# Editing a nanobody against an acyl carrier protein

Target, an acyl carrier protein from Hymenobacteraceae: MYDVSSLVRFELARLISKRRQKDLSQVLYSSSFSQLELGLVDVIDLLFEIEQQYFIHVPDKYLVHSLEDVVSLICGNSAPEPFSYQSSAAGKALCF

Starting nanobody, numbered sequentially along the chain: EVQLVESGGGLVQAGGSLRLSCVASGITFGLFFMAWYRQPPGNERDWVATIIGRRTYYADSVKGRFTVSRDNAKNTLYLQMNSLEPEDTATYYCWDILRNIWGQGTLVTVSS

Backbone model:
């Protein structure tokens, strides 16, 4: 069973695969959008599509280079720890 | 400030059903990255289900019995639990993945 960030990654990869007509495994195993032969304009358009699909804001789109960057924006690097029962005051939404 | 409040827990006999609610305050839309976890007494918190956009994913132990749904007009995430078993006894938590916010939890007790 995949953790939640892996599920987010998978769903974003499905969207990219559909919208840019790339093989899903190609998207999942690429380390950057440039490896998928997506130029700057393609990436910015894709990020707008992601914003519309999920009602989120992706700031500084020109700094987003990979699927992992998008996953990090959505999940952060603070995915729940195995015992994340301690409160996290810094857990507020940071996407505008 | 976004806050999540779970409700709908209680005591139910095995084979019964409950619907849990997770009400979000402080947002208009944005329950597109949400999850349900549960913590059985004396055990670790276990993943139950995740909703991403329109897609839902379930732990094998609940697949076919539990259903996640979302009502964005009410800023509410639901967990419909059917065919409950004593092993489903736990405190259930909702989690807003995007905002990394957890609710306080609602206790579900399933008796034999």

The structures and binding effects described here may be plausible, but all are computed and none is measured.

## Mutant 1: F33H

How would F33H change the binder's predicted engagement with the target?

Prediction: It weakens engagement. In CDR1, F33 rests against the target's V8, Y54 and I74. Histidine instead hydrogen-bonds to the backbone of Y54, the pose shifts, and binder F32 and T50 lose contacts as others form in the framework. One polar bond seems a poor trade for a phenyl ring in this hydrophobic patch. The starting design remains the current lead.

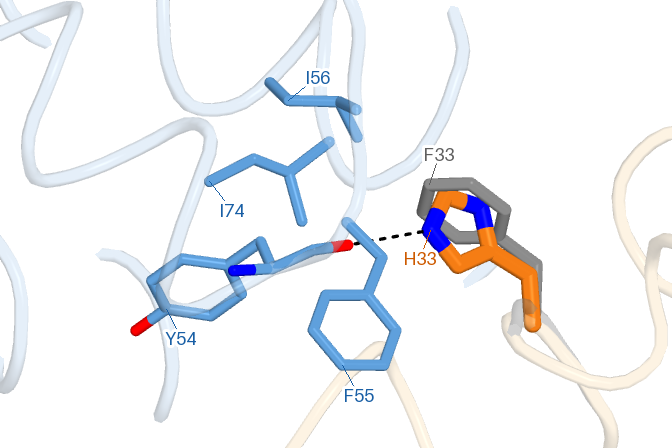
F33H near target Y54, F55 and I74, with the old binder overlaid on the new pose (old side chain gray, new one orange, target residues blue). In every panel, a dashed line is a polar contact in that particular model; the discussion ignores those that don't recur across predictions.

## Mutant 2: Y57R

Does Y57R sacrifice predicted binding strength?

Prediction: Yes, a great deal of it. Binder Y57, in CDR2, lies against target L7 and E11 and hydrogen-bonds to E11. Arginine might seem a natural partner for that glutamate, yet the mutant has no reliable docking position. Losing the ring that covers L7 is a plausible cause.

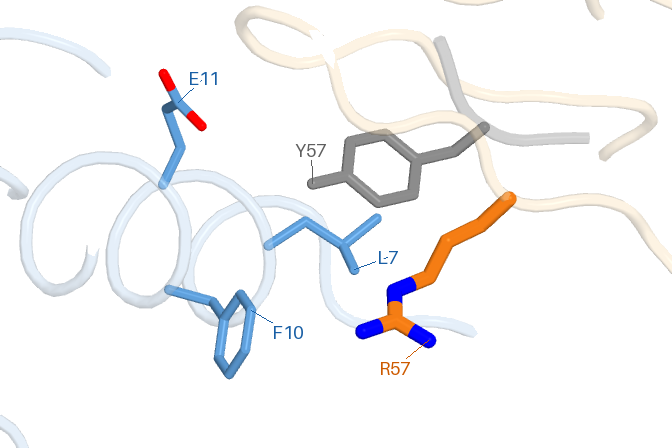
Y57R beside target L7, F10 and E11.

## Mutant 3: F32P + Y58H + L98W

True or false: F32P + Y58H + L98W strengthens predicted binding to the target.

Prediction: False; binding is essentially unchanged. In CDR1, proline keeps the contact F32 makes with target Y54 but loses F55. In CDR3, tryptophan extends position 98 from target I74 to I56 and L73 as well. Position 58, in CDR2, makes no lasting contact either way. A gain may offset a loss, but the effects cannot be separated, and none of the edits is kept.

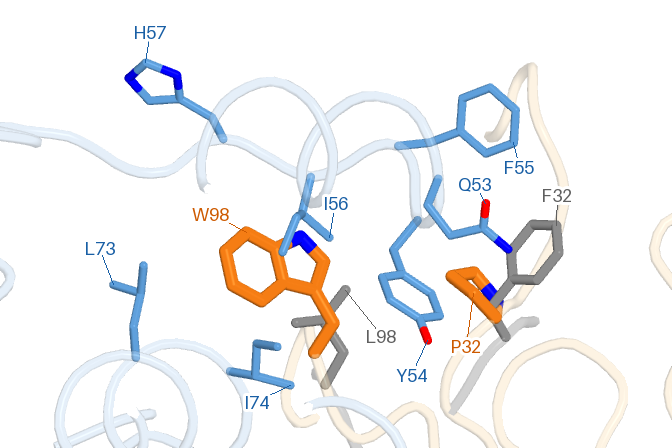
L98W and F32P with target Y54, F55, I56, L73 and I74.

## Mutant 4: T50Y

Suppose someone swapped in T50Y. Would that be an upgrade for predicted binding?

Prediction: Yes, an upgrade. The small CDR2 threonine reaches only target L7, whereas tyrosine spans V4 and L7, probably covering this nonpolar helix face more fully. The pose shifts, bringing binder W95 against target S78 and A79 and giving binder I97 a backbone hydrogen bond to S78. The gain comes even though binder R55 loses its salt bridge to target E11. This mutant becomes the current lead.

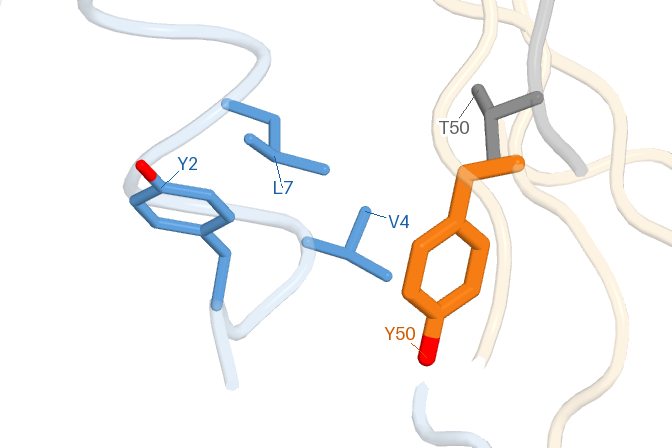
T50Y with target Y2, V4 and L7.

## Mutant 5: L98R

Determine whether predicted binding rises after L98R.

Prediction: No, it falls sharply. In the current lead, binder L98 nestles against target I56 and I74. Arginine leaves both for target F96, and as the binder shifts, its F29, F32 and F33 each lose a contact. The two isoleucines offer nothing to balance a charge, which may explain the rearrangement.

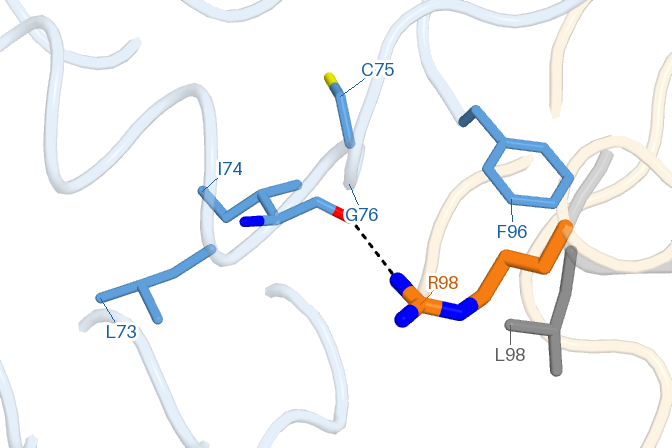
L98R near target L73, I74 and F96, with the old binder overlaid on the new pose.

## Mutant 6: N100S

Judging by predicted binding, would you keep the N100S mutant or drop it?

Prediction: Either way; binding hardly shifts. N100, in CDR3, hydrogen-bonds to the backbone of target N77 and leans on S78. The shorter serine only grazes N77 and A79, so the asparagine's contacts appear dispensable. The current lead retains N100.

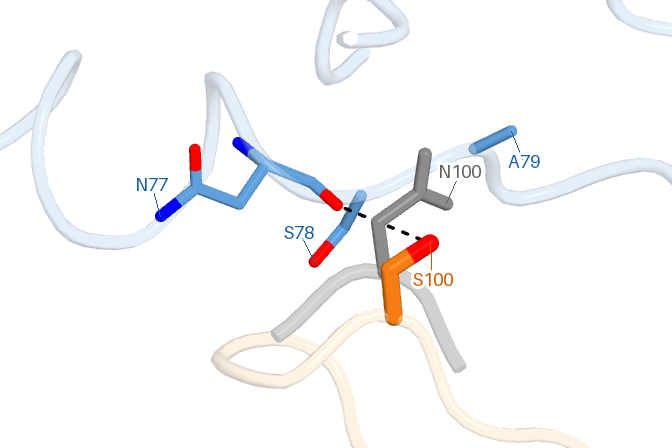
N100S beside target N77, S78 and A79.

## Mutant 7: F29M

How would F29M change the binder's predicted engagement with the target?

Prediction: It leaves engagement about the same. Phenylalanine and methionine at this CDR1 position both lie against target F55. A flexible nonpolar chain apparently serves as well as a ring, and the current lead stands.

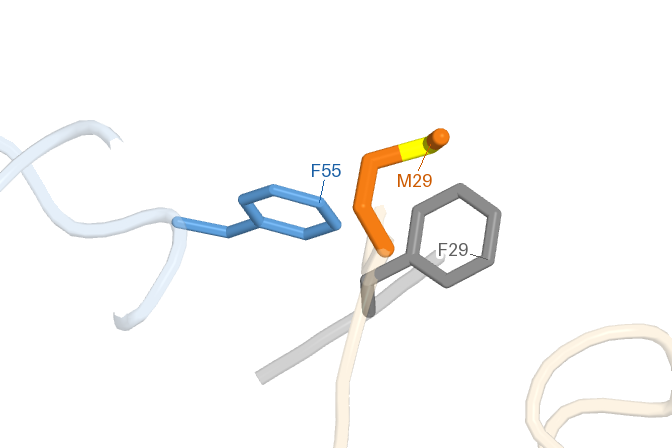
F29M next to target F55.

## Mutant 8: G53Y + Y57I + R99Y

Does G53Y + Y57I + R99Y sacrifice predicted binding strength?

Prediction: Yes, severely, and no dependable pose emerges. In the current lead, G53 of CDR2 brushes target E11 and Y54, binder Y57 covers target L7, and R99 of CDR3 skims target F55. Tyrosine may not fit where glycine sits, and removing the ring at 57 echoes mutant 2, but no single edit can be blamed.

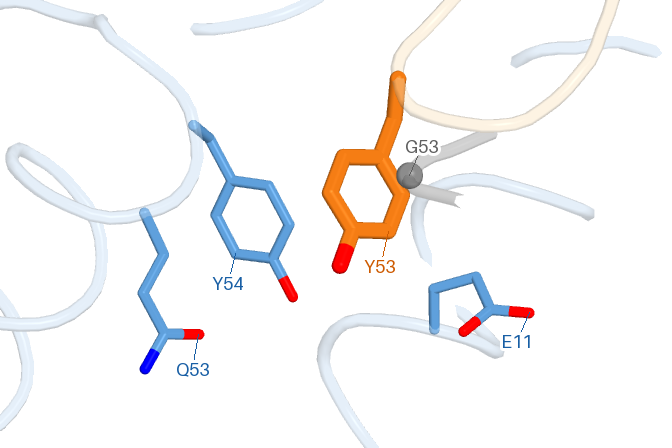
G53Y with target E11, Q53 and Y54.

## Mutant 9: I52H + L98N + R99W

True or false: I52H + L98N + R99W strengthens predicted binding to the target.

Prediction: False; binding gets much weaker, with no convincing placement on the target. I52 of CDR2 ordinarily meets target L7, V8 and E11, while binder L98 meets I56 and I74. Making both more polar plausibly undermines two hydrophobic contacts at once. The bulky tryptophan at 99, where arginine scarcely reaches target F55, could also contribute.

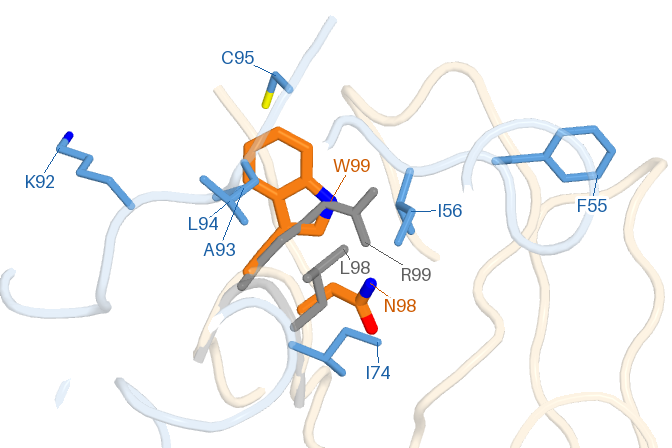
L98N and R99W near target F55, I56 and I74, with the mutant overlaid on the earlier design's pose.

## Mutant 10: Y50H + R99L + N100V

Suppose someone swapped in Y50H + R99L + N100V. Would that be an upgrade for predicted binding?

Prediction: No, a steep downgrade, leaving the pose uncertain. Histidine replaces the tyrosine covering target V4 and L7, leucine replaces an arginine that hardly meets target F55, and valine cannot make the side-chain hydrogen bond from binder N100 to target N77. Mutants 4 and 6 make position 50 a likelier culprit than 100, though this combination cannot settle it.

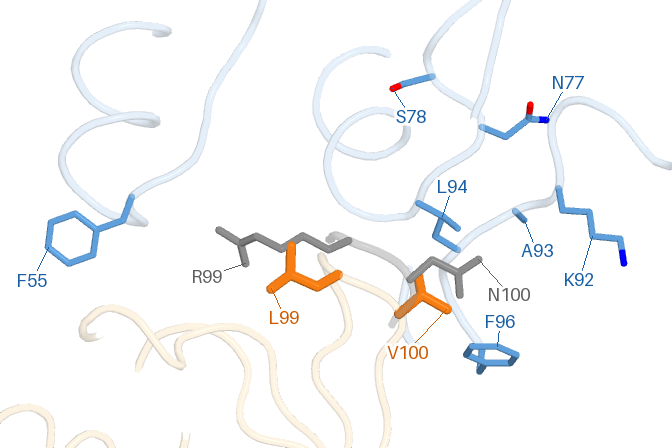
N100V and R99L with target F55, N77 and S78.

## Mutant 11: F29L

Determine whether predicted binding rises after F29L.

Prediction: No, it stays roughly flat. Leucine preserves the contact with target F55, although the pose moves and binder W95 parts from target A79. Like methionine, it suggests that position 29 accepts nonpolar side chains of several shapes. The current lead keeps F29.

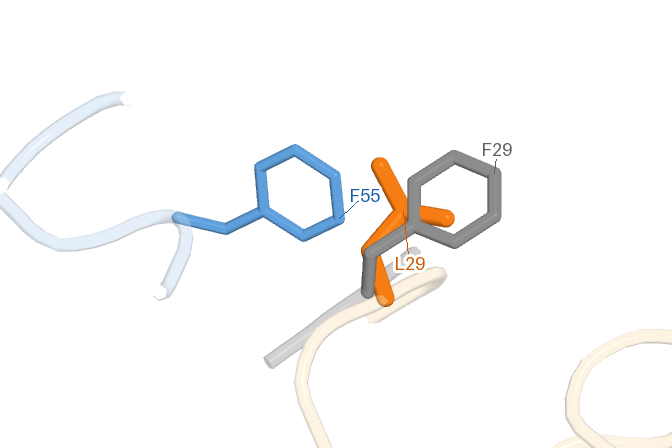
F29L next to target F55.

## Mutant 12: I97F

Judging by predicted binding, would you keep the I97F mutant or drop it?

Prediction: Drop it; binding suffers. I97, in CDR3, touches target V4 and C75, and its backbone hydrogen-bonds to S78. Phenylalanine holds on to V4 and reaches target V8 and C95, but loses C75 and the hydrogen bond. Binder R55 regains its salt bridge to target E11, to no net benefit. The larger ring may keep the loop from seating as before.

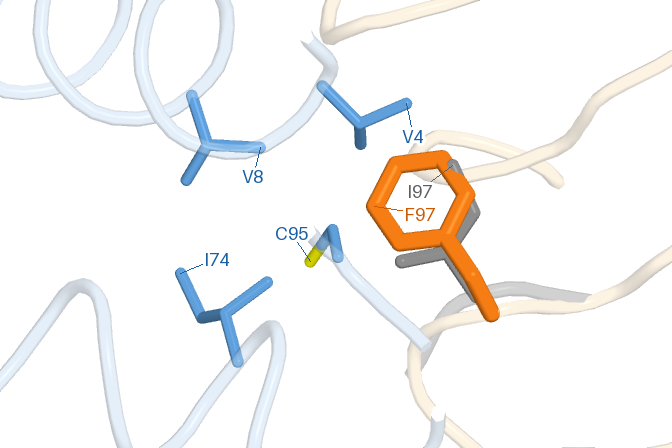
I97F among target V4, V8, I74 and C95, with the old binder overlaid on the new pose.

## Mutant 13: R55E

How would R55E change the binder's predicted engagement with the target?

Prediction: It weakens engagement. Binder R55, in CDR2, lies against target R14 despite their like charges, and glutamate turns that pairing into a salt bridge. This looks favorable, so the contacts do not explain the result. The current lead keeps its arginine.

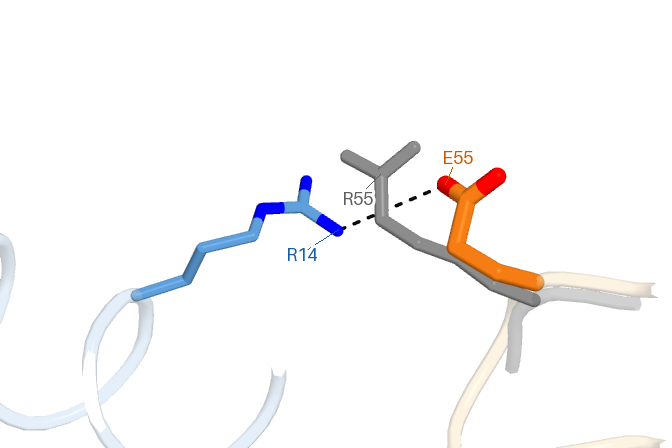
R55E beside target R14.

## Mutant 14: L98Y

Does L98Y sacrifice predicted binding strength?

Prediction: No, strength improves. Tyrosine maintains leucine's contacts with target I56 and I74 and adds a hydrogen bond to the backbone of target H57. Unlike arginine, it seems to supply a polar tip without giving up the hydrophobic fit. This mutant, carrying T50Y + L98Y, becomes the current lead.

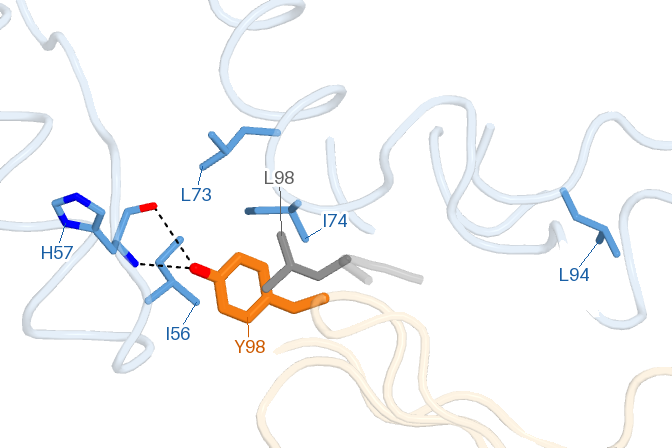
L98Y with target I56, H57 and I74.

## Mutant 15: F32D + Y50T + I52H

True or false: F32D + Y50T + I52H strengthens predicted binding to the target.

Prediction: False; binding gets far weaker, and the binder docks differently. Position 32 leaves target Y54 and F55 for Y2, and position 50 leaves V4 and L7 for F10. Histidine at 52 touches target Y2 and L7 and hydrogen-bonds to S6 and the L7 backbone, but loses V8 and E11. Together, these polar replacements probably strip too much hydrophobic surface to hold the earlier pose.

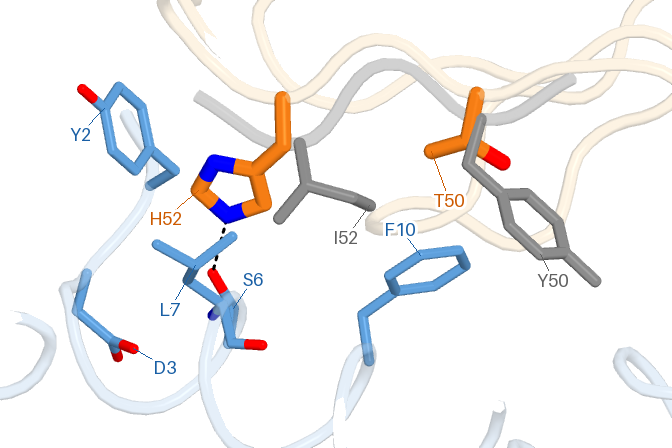
I52H and Y50T near target Y2, S6, L7 and F10, with the old binder overlaid on the new pose.

## Mutant 16: R55S

Suppose someone swapped in R55S. Would that be an upgrade for predicted binding?

Prediction: No, more of a wash. Serine removes the like-charge pairing with target R14 and hydrogen-bonds to it instead. Taken with mutant 13, this suggests there is little to gain by tailoring binder position 55 to R14. The edit is not carried forward.

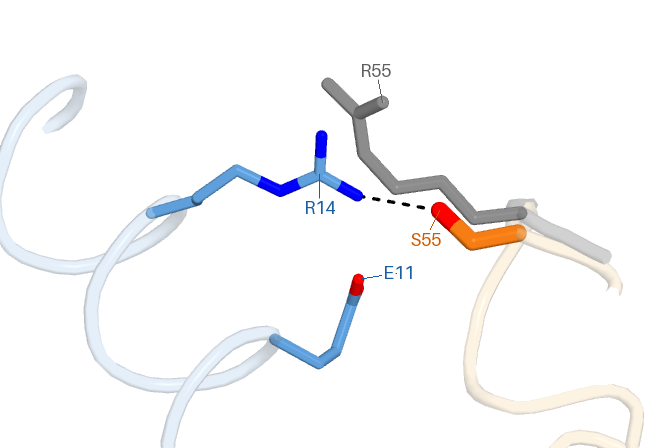
R55S with target E11 and R14.

## Mutant 17: F29Y + F32Y + R54E

Determine whether predicted binding rises after F29Y + F32Y + R54E.

Prediction: Yes, it rises. Both CDR1 tyrosines keep the contacts of the phenylalanines, 29 with target F55 and 32 with target Y54 and F55. In CDR2, arginine at 54 just brushes target E11 and Q53, and glutamate brushes only E11. Binder R99 gains a hydrogen bond to the backbone of target F55. That bond may help, but no one edit can take the credit. All three join the current lead.

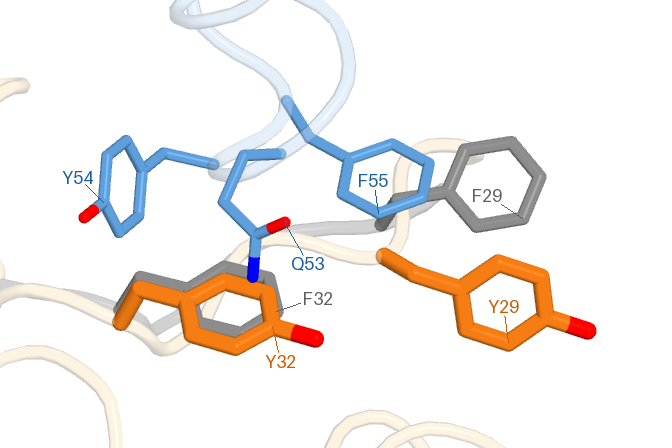
F32Y and F29Y with target Q53, Y54 and F55.

## The resulting design

Mutant 17 is the best overall, differing from the start by F29Y + F32Y + T50Y + R54E + L98Y. It is predicted to bind far better than the starting design, with a confidently modelled interface.

Final sequence: EVQLVESGGGLVQAGGSLRLSCVASGITYGLYFMAWYRQPPGNERDWVAYIIGERTYYADSVKGRFTVSRDNAKNTLYLQMNSLEPEDTATYYCWDIYRNIWGQGTLVTVSS

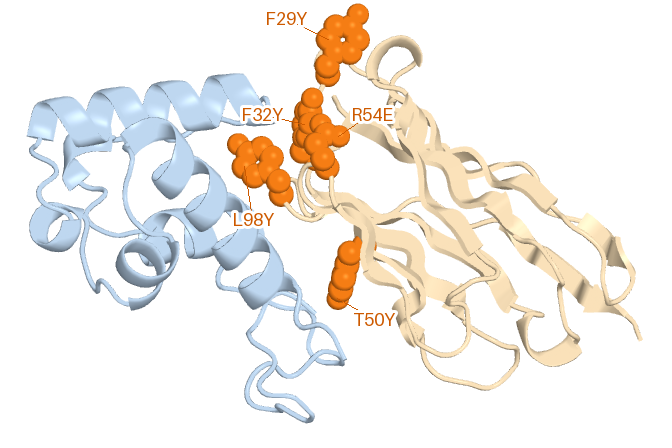
The whole final complex, with the target pale blue, the binder pale orange and the side chains that differ from the start as orange spheres.

## What this target wants

The predictions favor broad hydrophobic coverage of two neighboring areas. Across target Y2, V4, L7 and V8, they favor tyrosines at binder positions 50 and 57, with isoleucine retained at 52. Across target Y54, F55, I56 and I74, they favor phenylalanine at binder position 33, tyrosine at 98 and, with less direct evidence, an aromatic ring at 32. Hydrogen bonds to the target backbone, from binder Y98 and R99, accompany improvements when the surrounding nonpolar contacts survive.

Binder position 29 accepts several side chains able to lie against target F55, and positions 55 and 100 tolerate serine.

The predictions disfavor histidine at binder position 33, arginine at 57 or 98, phenylalanine in place of I97, and several polar replacements at once in the hydrophobic contacts. They also disfavor glutamate at binder position 55, where a new salt bridge comes with weaker predicted binding.